# Interface substitutions in a nanobody against a molybdopterin synthase sulfur carrier subunit

The target is the molybdopterin synthase sulfur carrier subunit from Coprothermobacter. Its site is a largely helical surface where acidic side chains lie beside hydrophobic ones.

Target sequence: MLVNVLYFGHLREATSKEKETLEVSSEATLGTLIELLEQKYGPEYRRAMDAIRGLRILIDGRDSSILGGTDASLKEGCTVVFLPPIAGG

Starting nanobody (VHH) sequence: QVQLVESGGGLVQAGGSLRLSCAASGRTSSLLRMGWFRQAPGKEREFVAAIGKFVGIPYYADSVKGRFTISRDNAKNTVYLQMNSLKPEDTAVYYCAAKEFFFSGGFDEEGFPYWGQGTQVTVSS

Co-folded model of the target and the binder:
Amino acid sequence: MLVNVLYFGHLREATSKEKETLEVSSEATLGTLIELLEQKYGPEYRRAMDAIRGLRILIDGRDSSILGGTDASLKEGCTVVFLPPIAGG
Amino acid sequence: QVQLVESGGGLVQAGGSLRLSCAASGRTSSLLRMGWFRQAPGKEREFVAAIGKFVGIPYYADSVKGRFTISRDNAKNTVYLQMNSLKPEDTAVYYCAAKEFFFSGGFDEEGFPYWGQGTQVTVSS
């Protein structure tokens, strides 16, 4: 299935993208996607993810924490947003 | 409430092999990455290997690449470390460690909140 991913903040630097579309298995979860992105972009992606305090991950506009967190199922054509906290500067 | 229990340590001659196991119990669904650290006498604890829950992509310290293999069986909540071509400098206490995905610290020990008791590996020359 195809999923859309949007990056903000330091994750744009780590991926060199604002957005992309990825093909994942029909059984993929958010955790699956995160591990695949870590493999694709390597140590810079991992460090950026680990450094962001208060990172929210949205699936079709809903906070993934209420959908099961990393176990949340992904759907065909859904949009996953990596949303760091709003920085004041 | 997560407990990690290591097994498989022992004495082996250089060039030999050992396989370590780490069984996790309790609330194991939150353990998104599991791995191994080691501490030799008089040295700081160092990262050895880690593996993720969902895809199972392994990561290794440079000193063990090509000789050690980490694997994970989610059905048994167990992670394994196959250690081949062992050298005397691999002598250490090996610790199983686990983390929730969004903790900071990367592969530093401060990023892993859960630890086992350790198992001794001794490689004789």

All structures and outcomes here are computational predictions, untested by experiment. Numbering is sequential along each chain and follows no antibody scheme.

In the starting complex, the backbone of binder residues 53 to 56, in CDR2, hydrogen-bonds to target E35. Binder R33 and K53 form salt bridges with target E38 and D71, respectively, while CDR3 rests against target I34 and R46. Each candidate is made from, and compared with, the incumbent, the best design so far.

## L32->Y + K53->G

The L32->Y + K53->G variant is predicted to bind the target less avidly than the incumbent. In the incumbent, L32 of CDR1 touches target T70, and K53 pairs with target D71. Glycine removes that charge and may loosen CDR2, but the candidate has no reliable pose with which to apportion blame.

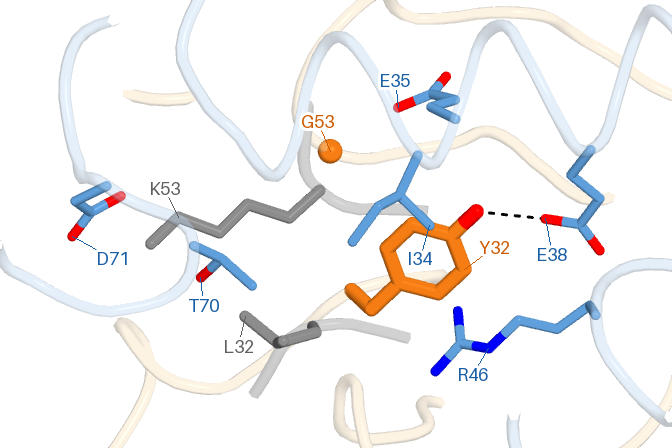
L32->Y + K53->G near target E35, E38, T70 and D71, with old side chains gray, new ones orange and target residues blue. In every panel, a dashed line is a polar contact in that particular model; the description keeps to bonds found in a majority of the models.

## R33->P + V55->L

Carrying R33->P + V55->L, the nanobody is modelled as a far weaker binder than the incumbent. No dependable complex emerges. Proline cannot keep the salt bridge to target E38, and leucine may crowd the spot where valine meets target T32, E35 and L36.

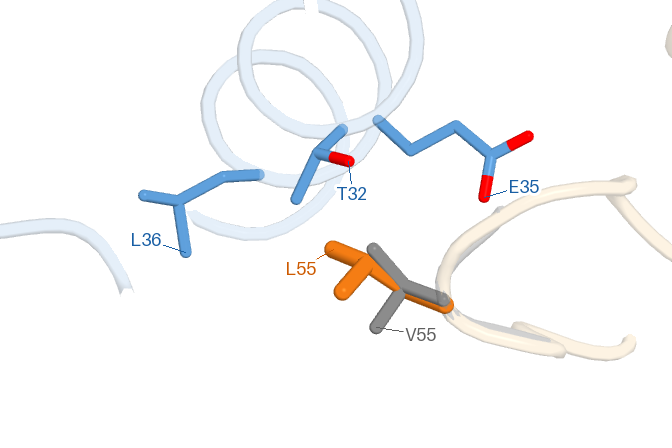
V55->L beside target T32, E35 and L36.

## R33->Q + Y59->F

R33->Q + Y59->F is predicted to be a strongly affinity-reducing change. Both original residues contact target E38, and their replacements remove a positive charge and a hydroxyl. The binder cannot be placed with confidence, so poorer pairing with this carboxylate is only an inference.

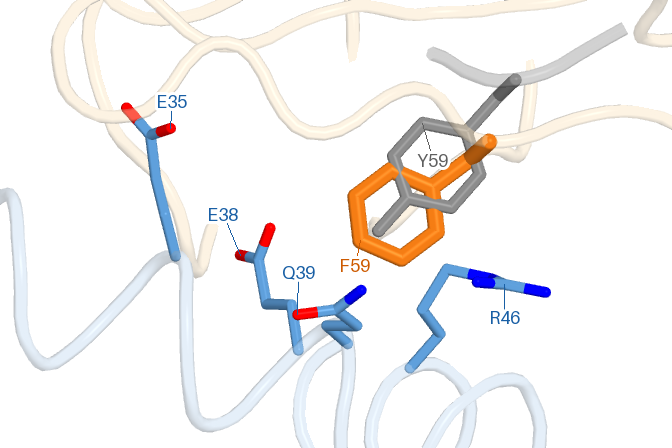
Y59->F near target E38 and R46.

## V55->Y + G56->F

Following V55->Y + G56->F, the target is expected to be bound far worse than by the incumbent. Both positions originally hydrogen-bond to target E35 through their backbone. Two aromatic rings plausibly obstruct so close an approach, although the new geometry is uncertain.

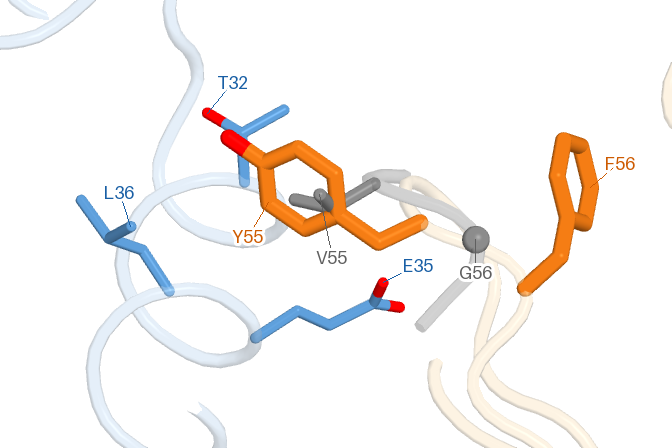
V55->Y + G56->F beside target T32, E35 and L36.

## G52->A + F54->K + V55->I + F107->W

Introducing G52->A + F54->K + V55->I + F107->W greatly weakens predicted binding. Lysine replaces a ring lying against target G31, T32, E35 and T70, two CDR2 neighbours grow, and so does the ring on target R46. Without a credible pose, these effects cannot be separated.

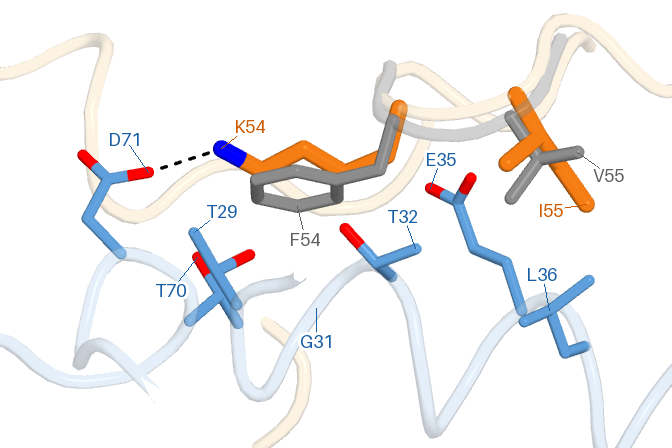
F54->K + V55->I near target G31, T32, E35 and T70.

## L32->Y + F54->H

The L32->Y + F54->H variant is predicted to bind the target more avidly than the incumbent. Where leucine touched target T70, tyrosine lies against target E35 and hydrogen-bonds to E38. Histidine keeps a ring on target G31 and T70 while adding hydrogen bonds to E35, D71 and the T70 backbone. Binder R33 and K99 also gain salt bridges to target D50. Polar rings appear to suit this acidic surface, and both substitutions are carried forward with shared credit.

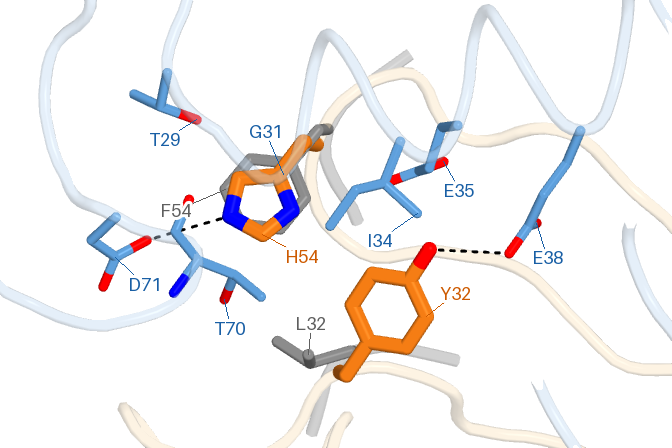
L32->Y + F54->H among target E35, E38, T70 and D71.

## I57->L + F107->E

With I57->L + F107->E, the nanobody is expected to bind much as the incumbent does. Leucine preserves the contacts with target E35 and Q39 and adds E38. Glutamate loses phenylalanine's packing against target R46, which binder R33 now touches, perhaps in compensation. Neither substitution is kept.

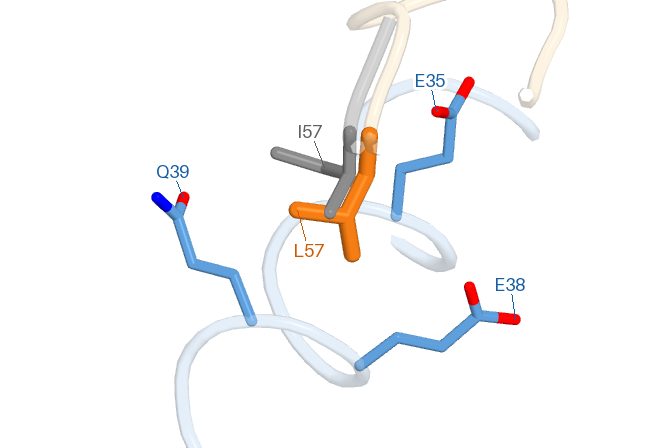
I57->L beside target E35, E38 and Q39.

## Y59->S + G106->Y

Y59->S + G106->Y is modelled as an affinity-reducing change. Serine seems too short to replace binder Y59, which hydrogen-bonds to target E38 and leans on R46. Position 106 gains a backbone hydrogen bond to target D50, but binder R33 loses its salt bridge there.

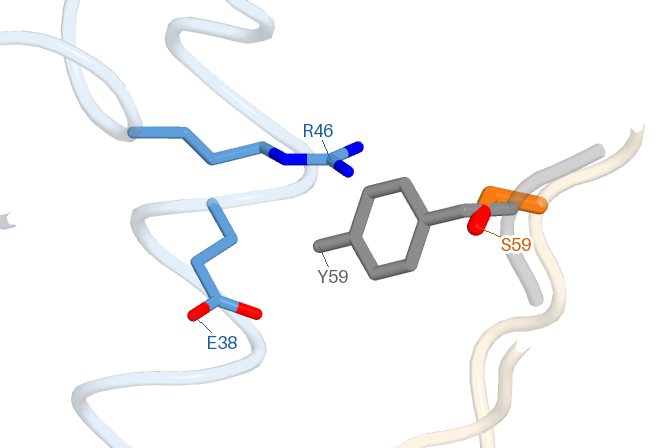
Y59->S near target E38 and R46.

## V55->Y + S104->H

After V55->Y + S104->H, the target is predicted to be held far more weakly than by the incumbent. Binder V55 sits against the target helix and S104 against target R53. The candidate finds no convincing pose, which again suggests crowding at position 55, though histidine may contribute.

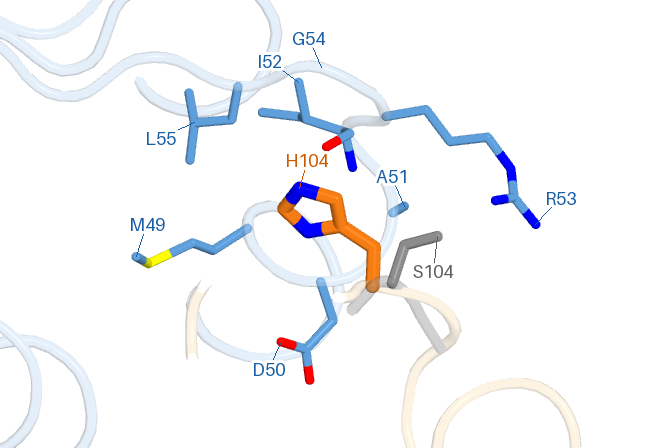
S104->H near target D50, I52 and R53.

## V55->R + F107->G

Introducing V55->R + F107->G weakens computed binding. Arginine retains the backbone bond to target E35 and hydrogen-bonds to Q39, but gives up valine's contact with T32. Glycine leaves no ring to cover target R46. The losses apparently outweigh the gains.

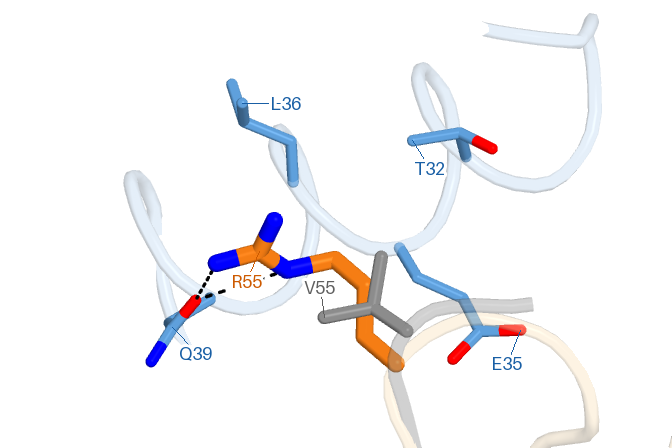
V55->R beside target T32, E35, L36 and Q39.

## V55->A + F103->G

The V55->A + F103->G variant is predicted to bind far more avidly than the incumbent. Alanine keeps valine's contacts with target T32 and E35, while binder I57 takes over target L36. In CDR3, glycine replaces a phenylalanine with no stable partner and just grazes target D50. Reduced bulk may let the loops settle better, even though both salt bridges to D50 disappear. Both substitutions are carried forward.

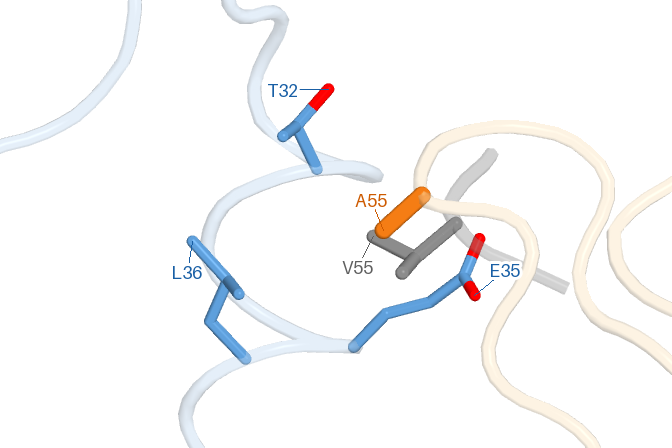
V55->A beside target T32, E35 and L36.

## K53->H + S104->G

Carrying K53->H + S104->G, the nanobody is expected to be about as strong a binder as the incumbent. Histidine keeps the backbone bond to target E35 but loses the salt bridge to D71. Glycine, like serine, only brushes the target, while nearby binder G106 gains a backbone bond to target D50. The incumbent stays.

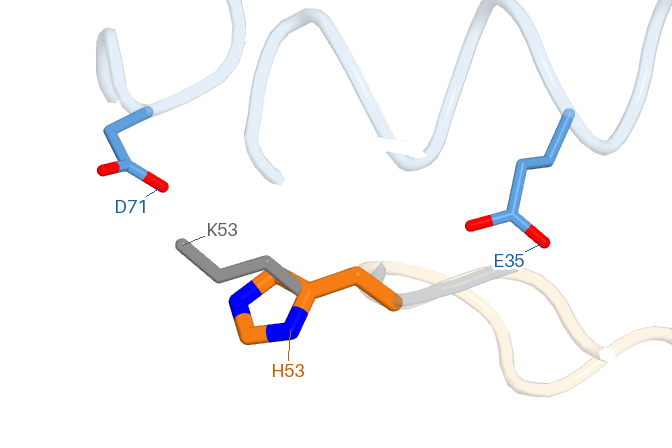
K53->H near target E35 and D71.

## F102->P + S104->G

F102->P + S104->G is predicted to reduce affinity. Proline meets target I34, M49 and L55, whereas the incumbent's phenylalanine has no lasting contact, and glycine bonds to the backbones of target D50 and I52. However, binder Y32 loses its packing against target E35 and E38, and binder A55 leaves target T32. The gains in CDR3 may come at the other loops' expense.

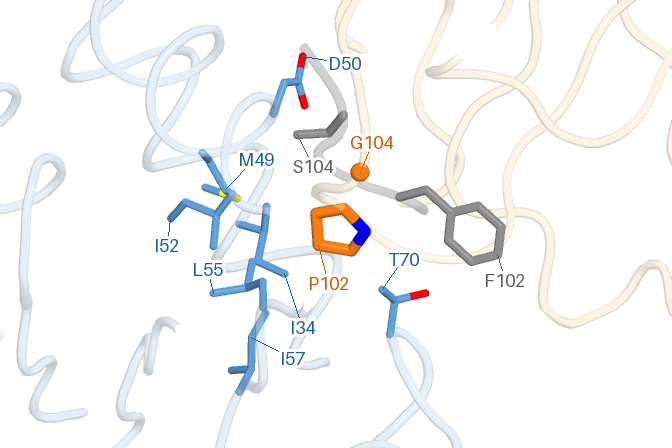
F102->P + S104->G near target I34, M49, D50, I52 and L55.

## K53->H + K99->L + S104->G + G106->S

Following K53->H + K99->L + S104->G + G106->S, the target is expected to be bound better than by the incumbent. Previously unengaged, position 106 now hydrogen-bonds to target D50 through both backbone and hydroxyl, and binder G104 adds a backbone bond. Histidine again forgoes target D71, and position 99 has no steady contact before or after. Because K53->H + S104->G alone is roughly neutral, the gain seems to require serine, leucine or both, with the contacts pointing to serine. All four are carried forward.

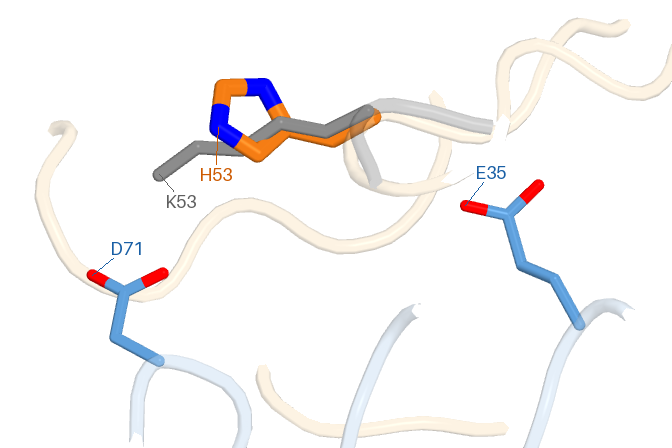
K53->H beside target E35 and D71.

## G105->Y + F107->V

Placing G105->Y + F107->V in the binder sharply weakens predicted binding. Glycine's backbone bonds to target R46 and D50 vanish, as does phenylalanine's packing against R46. This stretch of CDR3 may depend on glycine's flexibility, the ring's reach, or both.

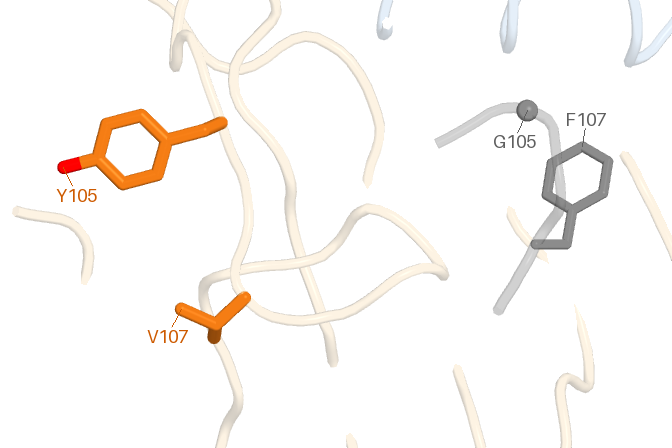
G105->Y + F107->V, with the old binder laid onto the new pose and no target residue close enough to draw.

## Y59->Q + G103->H

The Y59->Q + G103->H variant is expected to bind far less avidly than the incumbent. Glutamine loses tyrosine's contact with target R46, and histidine finds no partner where glycine skimmed target E38 and D50. The pose shifts, and binder G104 loses its bond to D50, possibly because bulk at 103 reshapes CDR3.

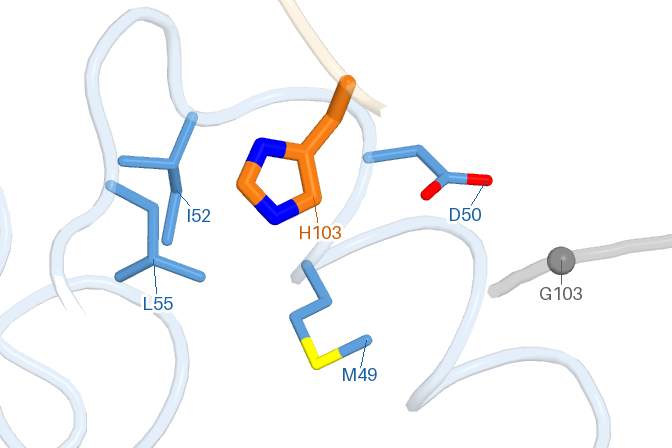
G103->H near target M49, D50, I52 and L55, with the old binder laid onto the new pose.

## H54->T + G103->H

With H54->T + G103->H, the nanobody is modelled as a far weaker binder than the incumbent. Binder H54 hydrogen-bonds to target T29 and T70 and rests on G31, T32 and D71, a span threonine is unlikely to cover. The pose is unresolved, however, and histidine at 103 could again be responsible.

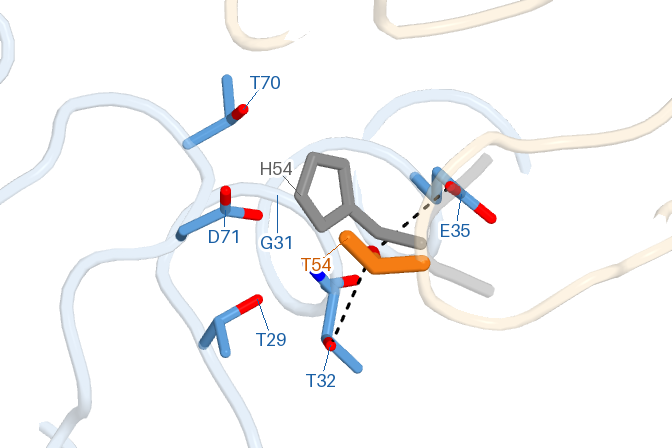
H54->T among target T29, G31, T32, T70 and D71.

## S29->R + Y32->R + R33->Y + F102->L

S29->R + Y32->R + R33->Y + F102->L is computed to reduce affinity severely. The new arginines form salt bridges, position 29 with target D71 and position 32 with target E38 and D50. Yet Y32's packing against the target helix is gone, position 33 trades its salt bridge for a hydrogen bond, and leucine loses phenylalanine's hold on target I34, M49, L55 and I57. Added charge pairs seem unable to replace close fit.

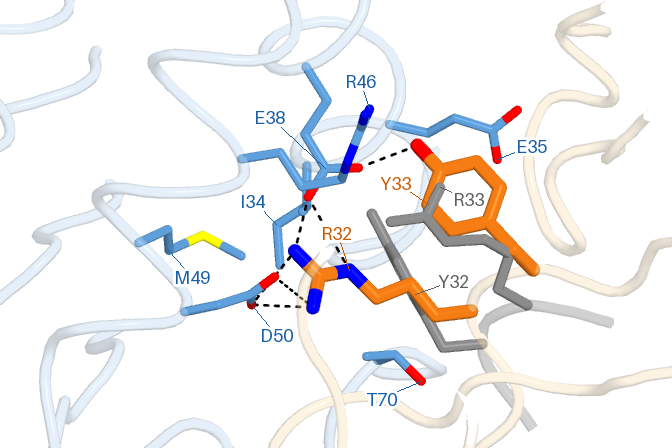
Y32->R + R33->Y near target I34, E35, E38 and D50.

## The final design

The best design carries L32->Y + K53->H + F54->H + V55->A + K99->L + F103->G + S104->G + G106->S. It is predicted to bind far better than the starting nanobody, with a confidently modelled interface.

Final sequence: QVQLVESGGGLVQAGGSLRLSCAASGRTSSLYRMGWFRQAPGKEREFVAAIGHHAGIPYYADSVKGRFTISRDNAKNTVYLQMNSLKPEDTAVYYCAALEFFGGGSFDEEGFPYWGQGTQVTVSS

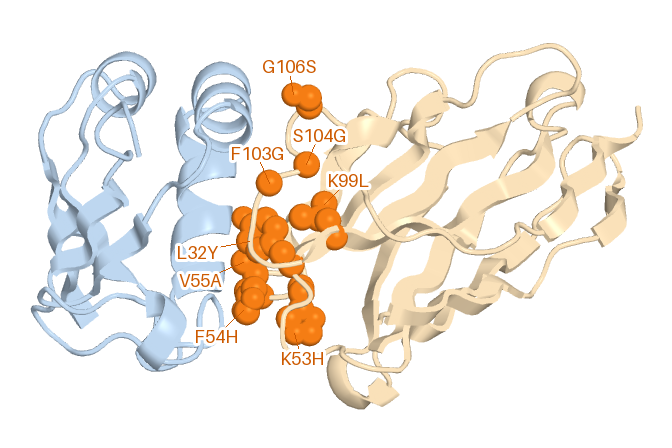
The final complex, with the target pale blue, the binder pale orange and side chains that differ from the start as orange spheres.

## What the target wants from a binder

The predictions favor hydrogen bonds to three target carboxylates, supported by packing. Target E35 takes the backbone of binder residues 53 to 57, best with histidine at 54, alanine at 55 and glycine at 56. Target E38 takes binder Y32 and R33. Target D50 takes a CDR3 with glycines at 103 to 105 and serine at 106. Around these, binder F102 covers the hydrophobic patch near target M49, and the aromatic Y59 and F107 rest on target R46. Binder position 53 appears to accept lysine or histidine, and 57 isoleucine or leucine.

The predictions disfavor bulk at binder positions 55, 56, 103 and 105, replacement of R33 or Y59, and sacrificing packing for extra salt bridges. Since every candidate combines substitutions, these preferences for individual positions remain inferences.